The target is the core-binding domain of XerC, a tyrosine recombinase from Brucella suis biovar 1. The site of interest spans two mostly helical stretches, where hydrophobic side chains lie among charged and polar ones.

Target sequence: ADLAAAREEWLKSLKTMRRLSDNTLIAYERDTRQFLQFLTGHLGEPPSLKEIGNLRIADLRSFLANRRNDGAGARTLGRGLAGVRSLLRHLE

The binder is a 115-residue nanobody, which starts as: QLQLVESGGGLVQAGGSMRLSCAASRNITFYTMGWHRQAPGKQRELVAKINNERTEYADSVKGRFTISRDNTKNTVYLQMNSLKVEDTAVYYCAAFSFAYPKNYWGQGTQVTVSS

Modelled complex:
């Protein structure tokens, strides 16, 4: 019952419903994987679901800054936020 | 989407106590919850906030107010002790989540502290 397991369930749900393009599914998979990697490094351990409720605006800024440093363009950064927010809304 | 309903406000004498409740329409585990207040003619100000690990209080209420949450009831509380006339305000429940671009707000409950 951790965030990684919830992400896998969410991705399966998106594929089963077939409401998104292949490119969108690829982007959502990549962007949410990078988000979980960021959280793991930020927390020092794999994130639990409760830790989503503890996220601050500063954490968002750190995530976006890390992706910019990894060479992501401005357009890619905007889309990465959409996938992460879609995952988080699914958990509610 | 998320709906917040405050209750428990009313009239109380200075030095008294009062407990406010905020019922949420959804699971609050994924939110930072808070209480804000707005006195007549003043701007809305943060009173207290709570997530799953930490609480934070405005200096003016430290030691007198306690925020708490019950995730199983989707409810947040504000216990207000040693009330002062200056605490008179409309008290609003608020919720913040990383998933949404803006905060959610309740409609408010009036607290009036008489001397």
């Amino acid at each position: 019952a951790d965030l990684a397991a919830a992400r896998e369930e969410w991705l399966k749900s998106l594929k089963t419903m077939r409401r998104l393009s292949d490119n969108t599914l690829i982007a959502y998979e990549r962007d949410t994987r990078q988000f979980l990697q960021f959280l793991t490094g930020h927390l020092g351990e794999p994130p639990s679901l409760k830790e989503i409720g503890n996220l601050r605006i500063a954490d968002l800024r750190s995530f976006l800054a890390n992706r910019r440093n990894d060479g992501a363009g401005a357009r890619t950064l905007g889309r990465g936020l959409a996938g992460v927010r879609s995952l988080l809304r699914h958990l509610e | 989407q998320l709906q917040l309903v405050e209750s428990g406000g009313g009239l109380v004498q200075a030095g008294g106590s009062m407990r406010l409740s905020c019922a949420a329409s959804r699971n609050i585990t994924f939110y930072t919850m808070g209480w804000h207040r707005q006195a007549p003619g003043k701007q809305r100000e943060l009173v207290a906030k709570i997530n799953n690990e930490r609480t934070e209080y405005a200096d003016s209420v430290k030691g007198r107010f306690t925020i708490s949450r019950d995730n199983t009831k989707n409810t947040v509380y504000l216990q207000m002790n040693s009330l002062k006339v200056e605490d008179t305000a409309v008290y609003y429940c608020a919720a913040f989540s990383f998933a949404y671009p803006k905060n959610y707000w309740g409609q408010g409950t009036q607290v009036t502290v008489s001397s």

Residues are numbered sequentially along each chain, not by an antibody scheme. Every structure and outcome here comes from a computational prediction of the interface, not from a measurement. The starting design, whose position on the target is uncertain, serves as the current lead, and each mutant is built on and compared with the lead of the moment.

Q: Does E53L, in CDR2, make for a better or a worse predicted binder?

A: A worse one. Leucine replaces a negative charge with a hydrophobic group, but neither version docks reliably, so contacts cannot explain the drop.

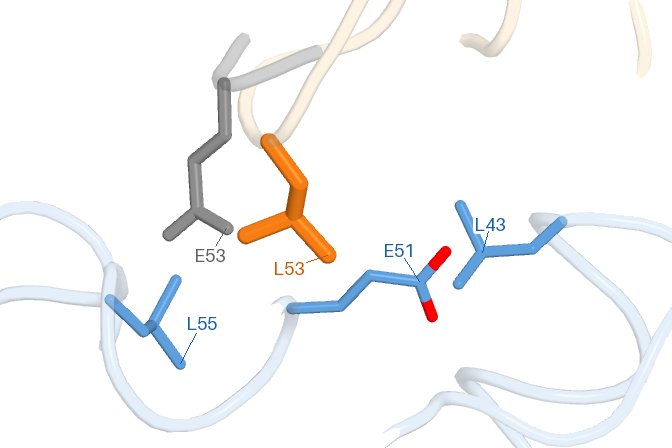
E53L near target Leu43, Glu51 and Leu55, with the old binder laid onto the new pose (old side chain gray, new one orange, target residues blue). Dashes in these pictures mark polar contacts in a single prediction; the text counts only contacts that most of the models share.

Q: Is N51G, also in CDR2, expected to enhance or reduce affinity?

A: Neither. Removing the side chain leaves the binding mode unresolved, and the current lead stays.

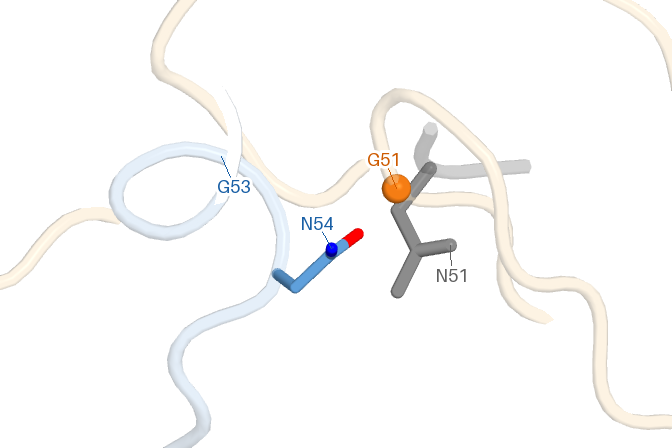
N51G beside target Gly53 and Asn54.

Q: True or false: pairing N51G with F98L in CDR3 strengthens predicted binding.

A: False; it weakens. Since N51G alone is neutral, suspicion falls on the leucine or the combination, though there is no dependable structure to show why.

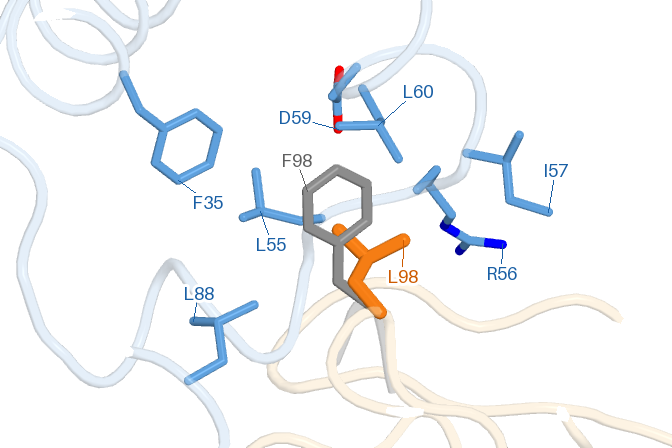
F98L among target Leu55, Ile57, Leu60 and Leu88.

Q: Does the CDR3 mutant S97I gain or lose modelled affinity?

A: It loses affinity. A small hydroxyl-bearing side chain becomes bulkier and nonpolar, but its partners on the target are uncertain in both designs.

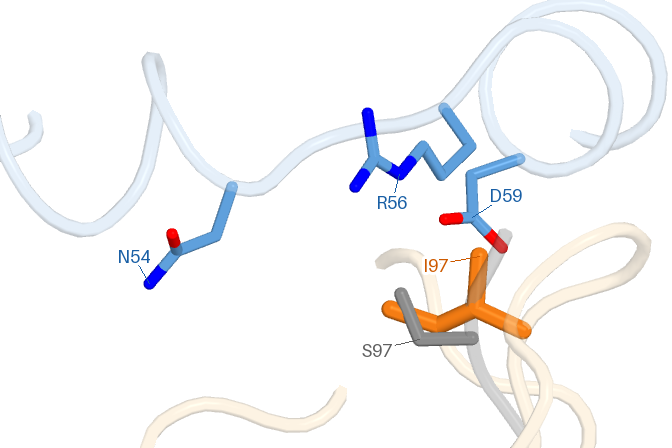
S97I near target Asn54, Arg56 and Asp59, with the old binder laid onto the new pose.

Q: Is the nanobody predicted to bind better or worse with F98D?

A: Worse. Losing a hydrophobic ring for a charge may be the cost, although neither design settles into a clear position.

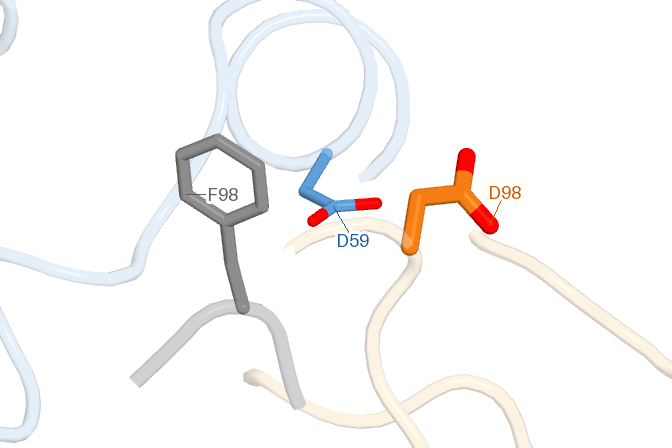
F98D near target Asp59, with the old binder overlaid on the new pose.

Q: Should we expect F30S, in CDR1, to raise or lower affinity?

A: The expected affinity is lower. Serine offers much less nonpolar surface than phenylalanine, a possible cause that the uncertain docking cannot confirm.

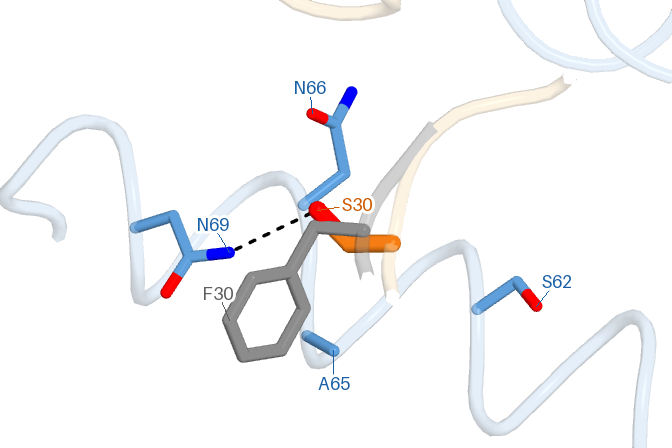
F30S near target Ser62, Ala65 and Asn66, with the old binder laid onto the new pose.

Q: True or false: N51H tightens computed binding.

A: False; it gets weaker. The ring may fit less easily than asparagine or glycine, but there are no trustworthy contacts to check. The starting design remains the current lead.

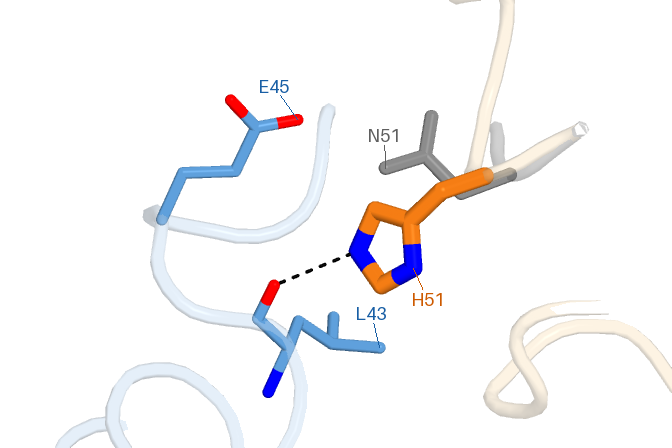
N51H near target Leu43 and Glu45, with the old binder overlaid on the new pose.

Q: Does T29I, in CDR1, bring a gain or a loss in predicted affinity?

A: A gain, and this mutant becomes the current lead. The nanobody now takes a well-defined position, with its Ile29 just grazing target Lys50 and Gly53. So light a touch hardly explains the improvement. Isoleucine keeps threonine's branching while replacing its hydroxyl with hydrocarbon, which perhaps helps the loop settle.

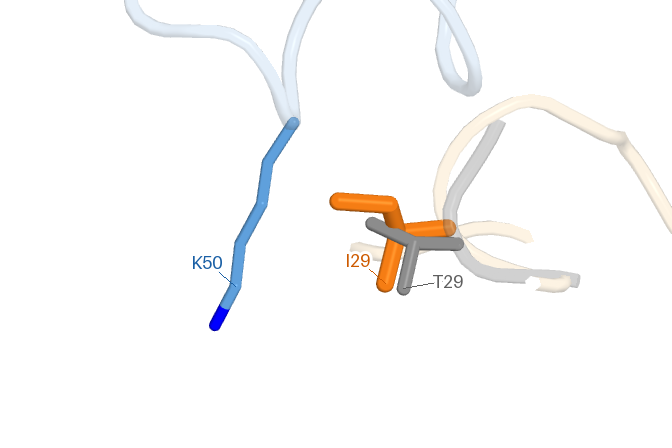
T29I beside target Lys50.

Q: Does N51S turn this new lead into a better or a worse modelled binder?

A: A worse one. The binder's Asn51 rests against target Asn54, and with serine the docking becomes uncertain again. That contact may help, but glycine is tolerated in the starting design, so side-chain length alone is an incomplete explanation.

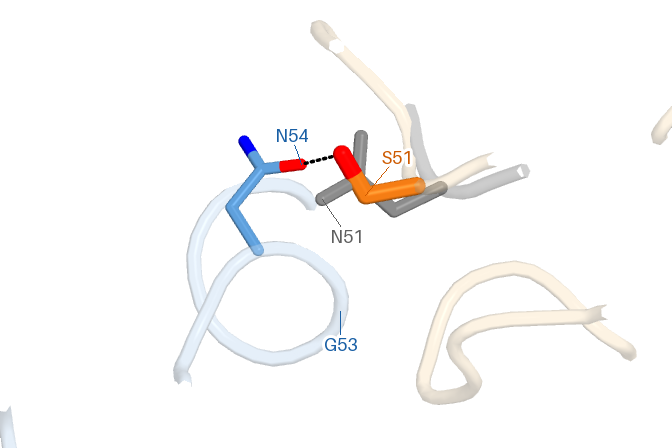
N51S beside target Gly53 and Asn54.

Q: Is N52S, next along CDR2, expected to enhance or reduce affinity?

A: It is expected to reduce it sharply. The binder's Asn52 lies against target Lys50 and hydrogen-bonds to that residue's backbone, while its own backbone bonds to target Asn54. The mutant has no reliable placement, plausibly because serine is too short to make the same side-chain bond.

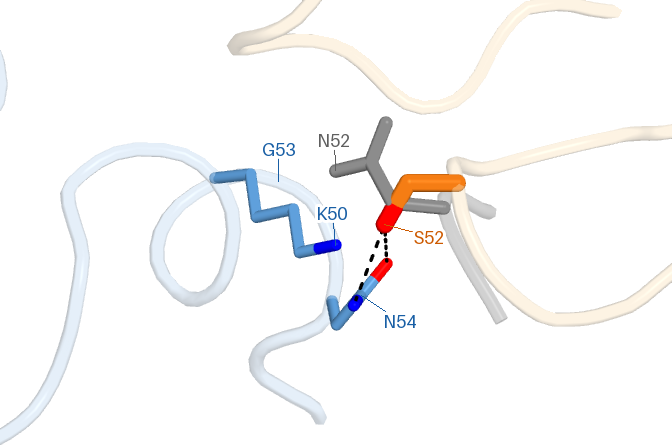
N52S with target Lys50, Gly53 and Asn54.

Q: True or false: F30H improves predicted binding.

A: False; it becomes far weaker. The binder's Phe30 nestles against target Ile52, Leu91 and Glu92, bridging both stretches of the site. With histidine, the complex is no longer well defined. Together with the serine result, this suggests that a polar side chain suits this largely greasy patch poorly, even when it has a ring.

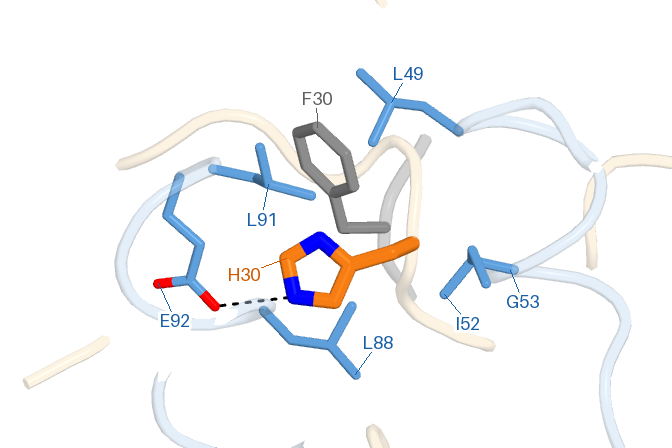
F30H among target Ile52, Leu91 and Glu92.

Q: Does the CDR3 mutant Y100W gain or lose computed affinity?

A: Neither, so the current lead keeps Tyr100, which touches target Arg89 and Glu92 and hydrogen-bonds to the latter. Tryptophan instead lies along target Arg85, Leu88 and Arg89. CDR1 picks up contacts with target Leu49 and Glu92, but hydrogen bonds to target Gly53 and Arg85 disappear, as does the contact between binder Ala99 and target Leu88. The gains and losses appear to cancel.

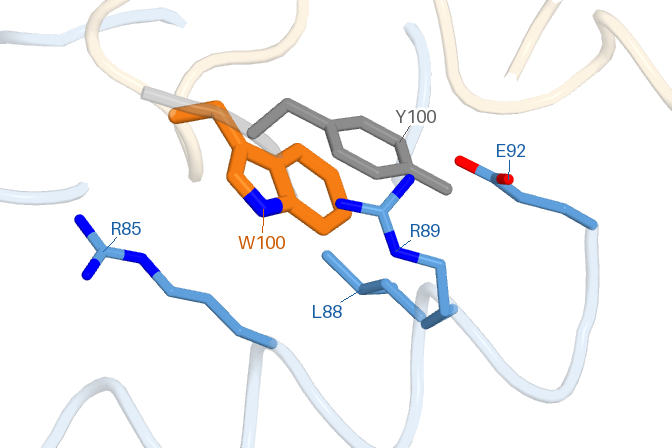
Y100W with target Arg85, Leu88, Arg89 and Glu92.

Q: Do N51S and A99W together give a better or a worse predicted binder?

A: A far worse one, with no settled binding mode. In the current lead, Asn51 touches target Asn54, while Ala99 in CDR3 sits against target Leu88 and hydrogen-bonds through its backbone to target Arg89. N51S alone does less harm, so tryptophan probably adds to the damage by crowding a tight space.

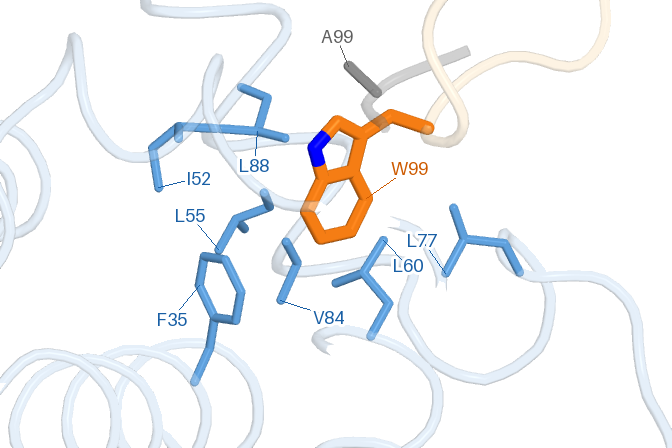
A99W among target Phe35, Leu55, Val84 and Leu88.

Q: Is F98I expected to raise or lower affinity?

A: It is expected to raise it greatly, and it joins T29I in the current lead. The binder's Phe98 contacts target Leu55, Leu60, Leu81, Val84 and Leu88. Isoleucine keeps Leu55 and Leu88, adds target Arg56 and preserves a backbone hydrogen bond to target Arg85. These contacts do not obviously account for so large a gain. Because leucine fares poorly in an earlier double mutant, isoleucine's branching next to the backbone may matter as well as its hydrophobicity.

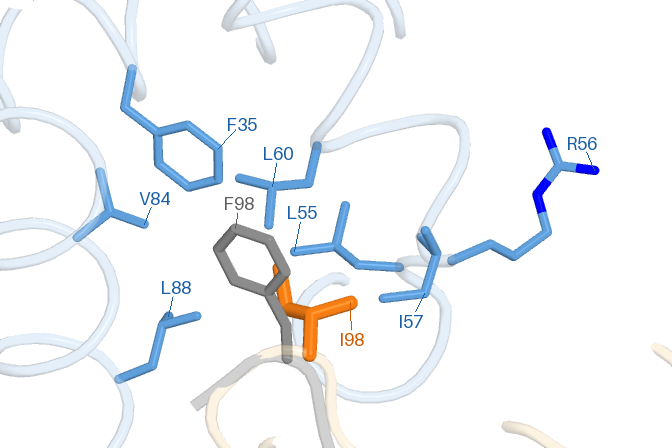
F98I among target Leu55, Arg56, Leu60 and Leu88.

Q: True or false: A99Q strengthens modelled binding.

A: False; it falls steeply. Alanine's close fit against target Leu88 and Arg89 gives way to an uncertain placement of the whole nanobody. Glutamine and tryptophan differ chemically but are both much larger than alanine, which points to a lack of room.

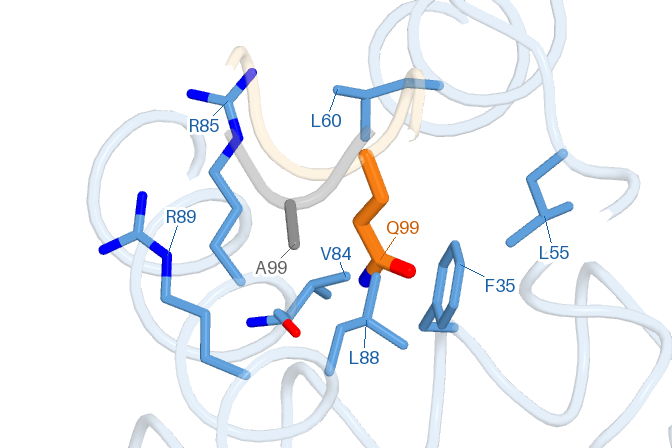
A99Q near target Val84, Arg85, Leu88 and Arg89, with the mutant laid onto the earlier design's pose.

Q: Does the mutant carrying I98Y and Y100Q gain or lose predicted affinity?

A: It loses a great deal. The binder's Tyr98 reaches target Ile57 and Leu60 and hydrogen-bonds to the Ile57 backbone, but leaves target Leu88. Its Gln100 only brushes target Arg89 and Glu92, without tyrosine's hydrogen bond. Binder Phe96 also lets go of target Ile57, and new contacts from binder Ser97 and Ala99 apparently fail to compensate. Either change, or both, could be responsible.

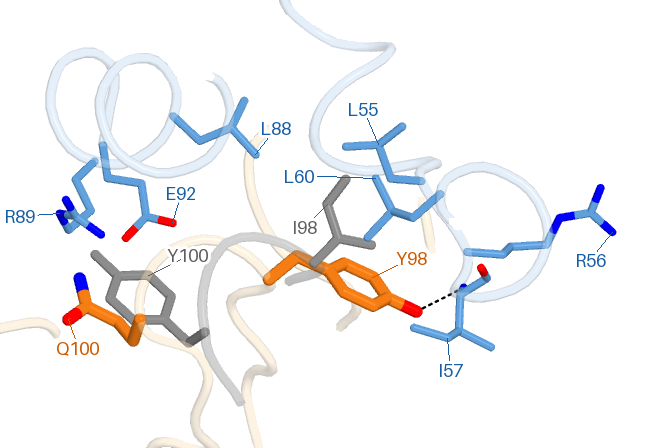
I98Y and Y100Q with target Leu55, Ile57, Leu88, Arg89 and Glu92.

Q: Is the nanobody predicted to bind better or worse with Y100R and P101G?

A: Better, and both changes enter the current lead. The binder's Arg100 forms a salt bridge with target Glu92 where tyrosine has a hydrogen bond, although it also lies against the positively charged target Arg89. Binder Pro101 only skims that arginine, and Gly101 makes no lasting contact.

Nearby, binder Ser97 gains a hydrogen bond to target Glu92 as binder Tyr31 loses one. The binder's Ala99 trades its backbone bond to target Arg89 for packing, and its Ile98 leaves target Leu88. The salt bridge and a more flexible loop may both help, but their effects cannot be separated.

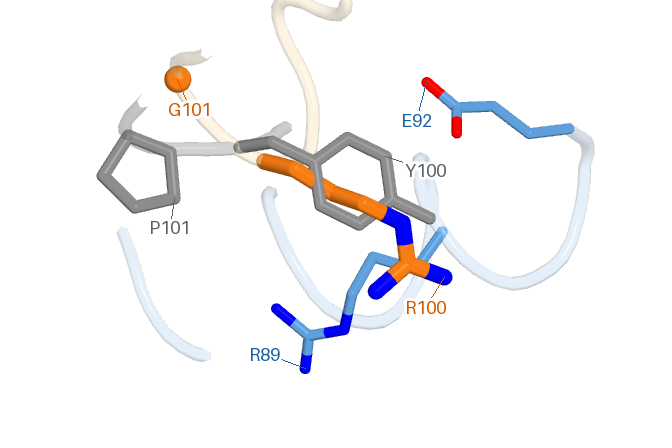
Y100R and P101G beside target Arg89 and Glu92.

Q: Is Y31H, in CDR1, expected to enhance or reduce affinity?

A: It is expected to reduce it. The binder's Tyr31 leans on target Glu92, whereas the smaller histidine scarcely reaches that residue or target Gly53. The lost packing seems to outweigh a new contact between binder Phe30 and target Leu49, and the separation of binder Arg100 from target Arg89.

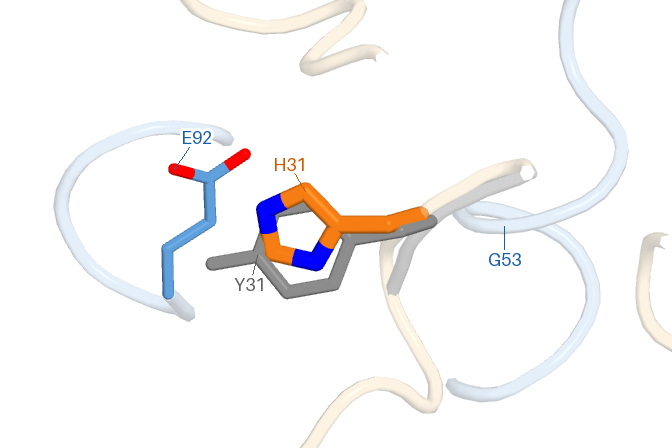
Y31H with target Gly53 and Glu92.

Q: True or false: F30V strengthens predicted binding.

A: False; it is essentially unchanged, and the current lead keeps Phe30. Valine holds on to target Ile52 and Glu92 but gives up Leu91, while the charges of binder Arg100 and target Arg89 are no longer close. Set beside serine and histidine, this suggests that being nonpolar matters more here than being aromatic.

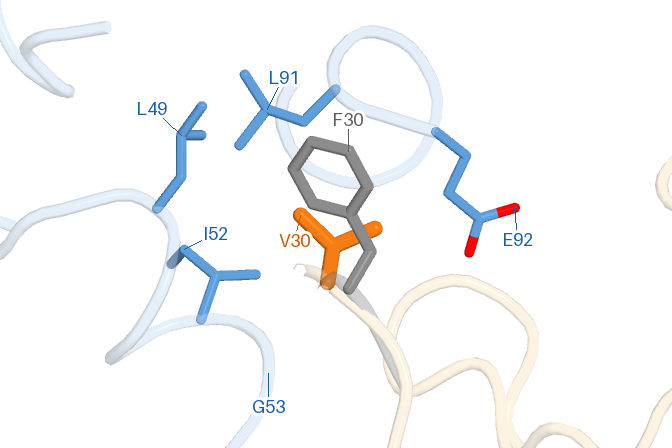
F30V among target Ile52, Leu91 and Glu92.

The best design overall carries T29I, F98I, Y100R and P101G. It has a confidently modelled interface and is predicted to bind far better than the start.

Its sequence is: QLQLVESGGGLVQAGGSMRLSCAASRNIIFYTMGWHRQAPGKQRELVAKINNERTEYADSVKGRFTISRDNTKNTVYLQMNSLKVEDTAVYYCAAFSIARGKNYWGQGTQVTVSS

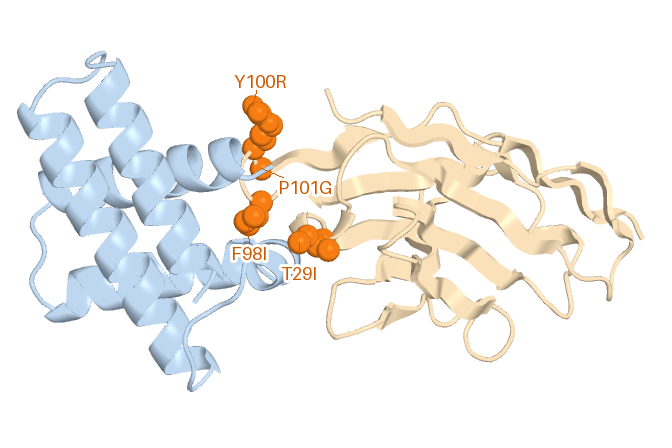
The whole final complex, with the target pale blue, the binder pale orange and side chains that differ from the start as orange spheres.

For this target, the predictions favor hydrophobic packing bordered by well-placed polar contacts. In CDR3, that means isoleucine at 98 against target Leu55, Arg56, Ile57 and Leu60, supported by binder Phe96, and a small alanine at 99 against target Leu88 and Arg89. Arginine at 100, paired with glycine at 101, joins binder Ser97 in engaging target Glu92.

In CDR1, they favor isoleucine at 29 beside target Lys50, a nonpolar phenylalanine or valine at 30 against target Ile52, and tyrosine at 31 on target Glu92. In CDR2, they favor keeping Asn52 for its bond to the target backbone, and Asn51 and Glu53 beside target Asn54.

The changes they disfavor are polar side chains at binder position 30, histidine at 31, serine at 51 or 52, a negative charge at 98 and extra bulk at 99. Added hydrophobicity is no general remedy either, since leucine at 53 and isoleucine at 97 both lower predicted affinity.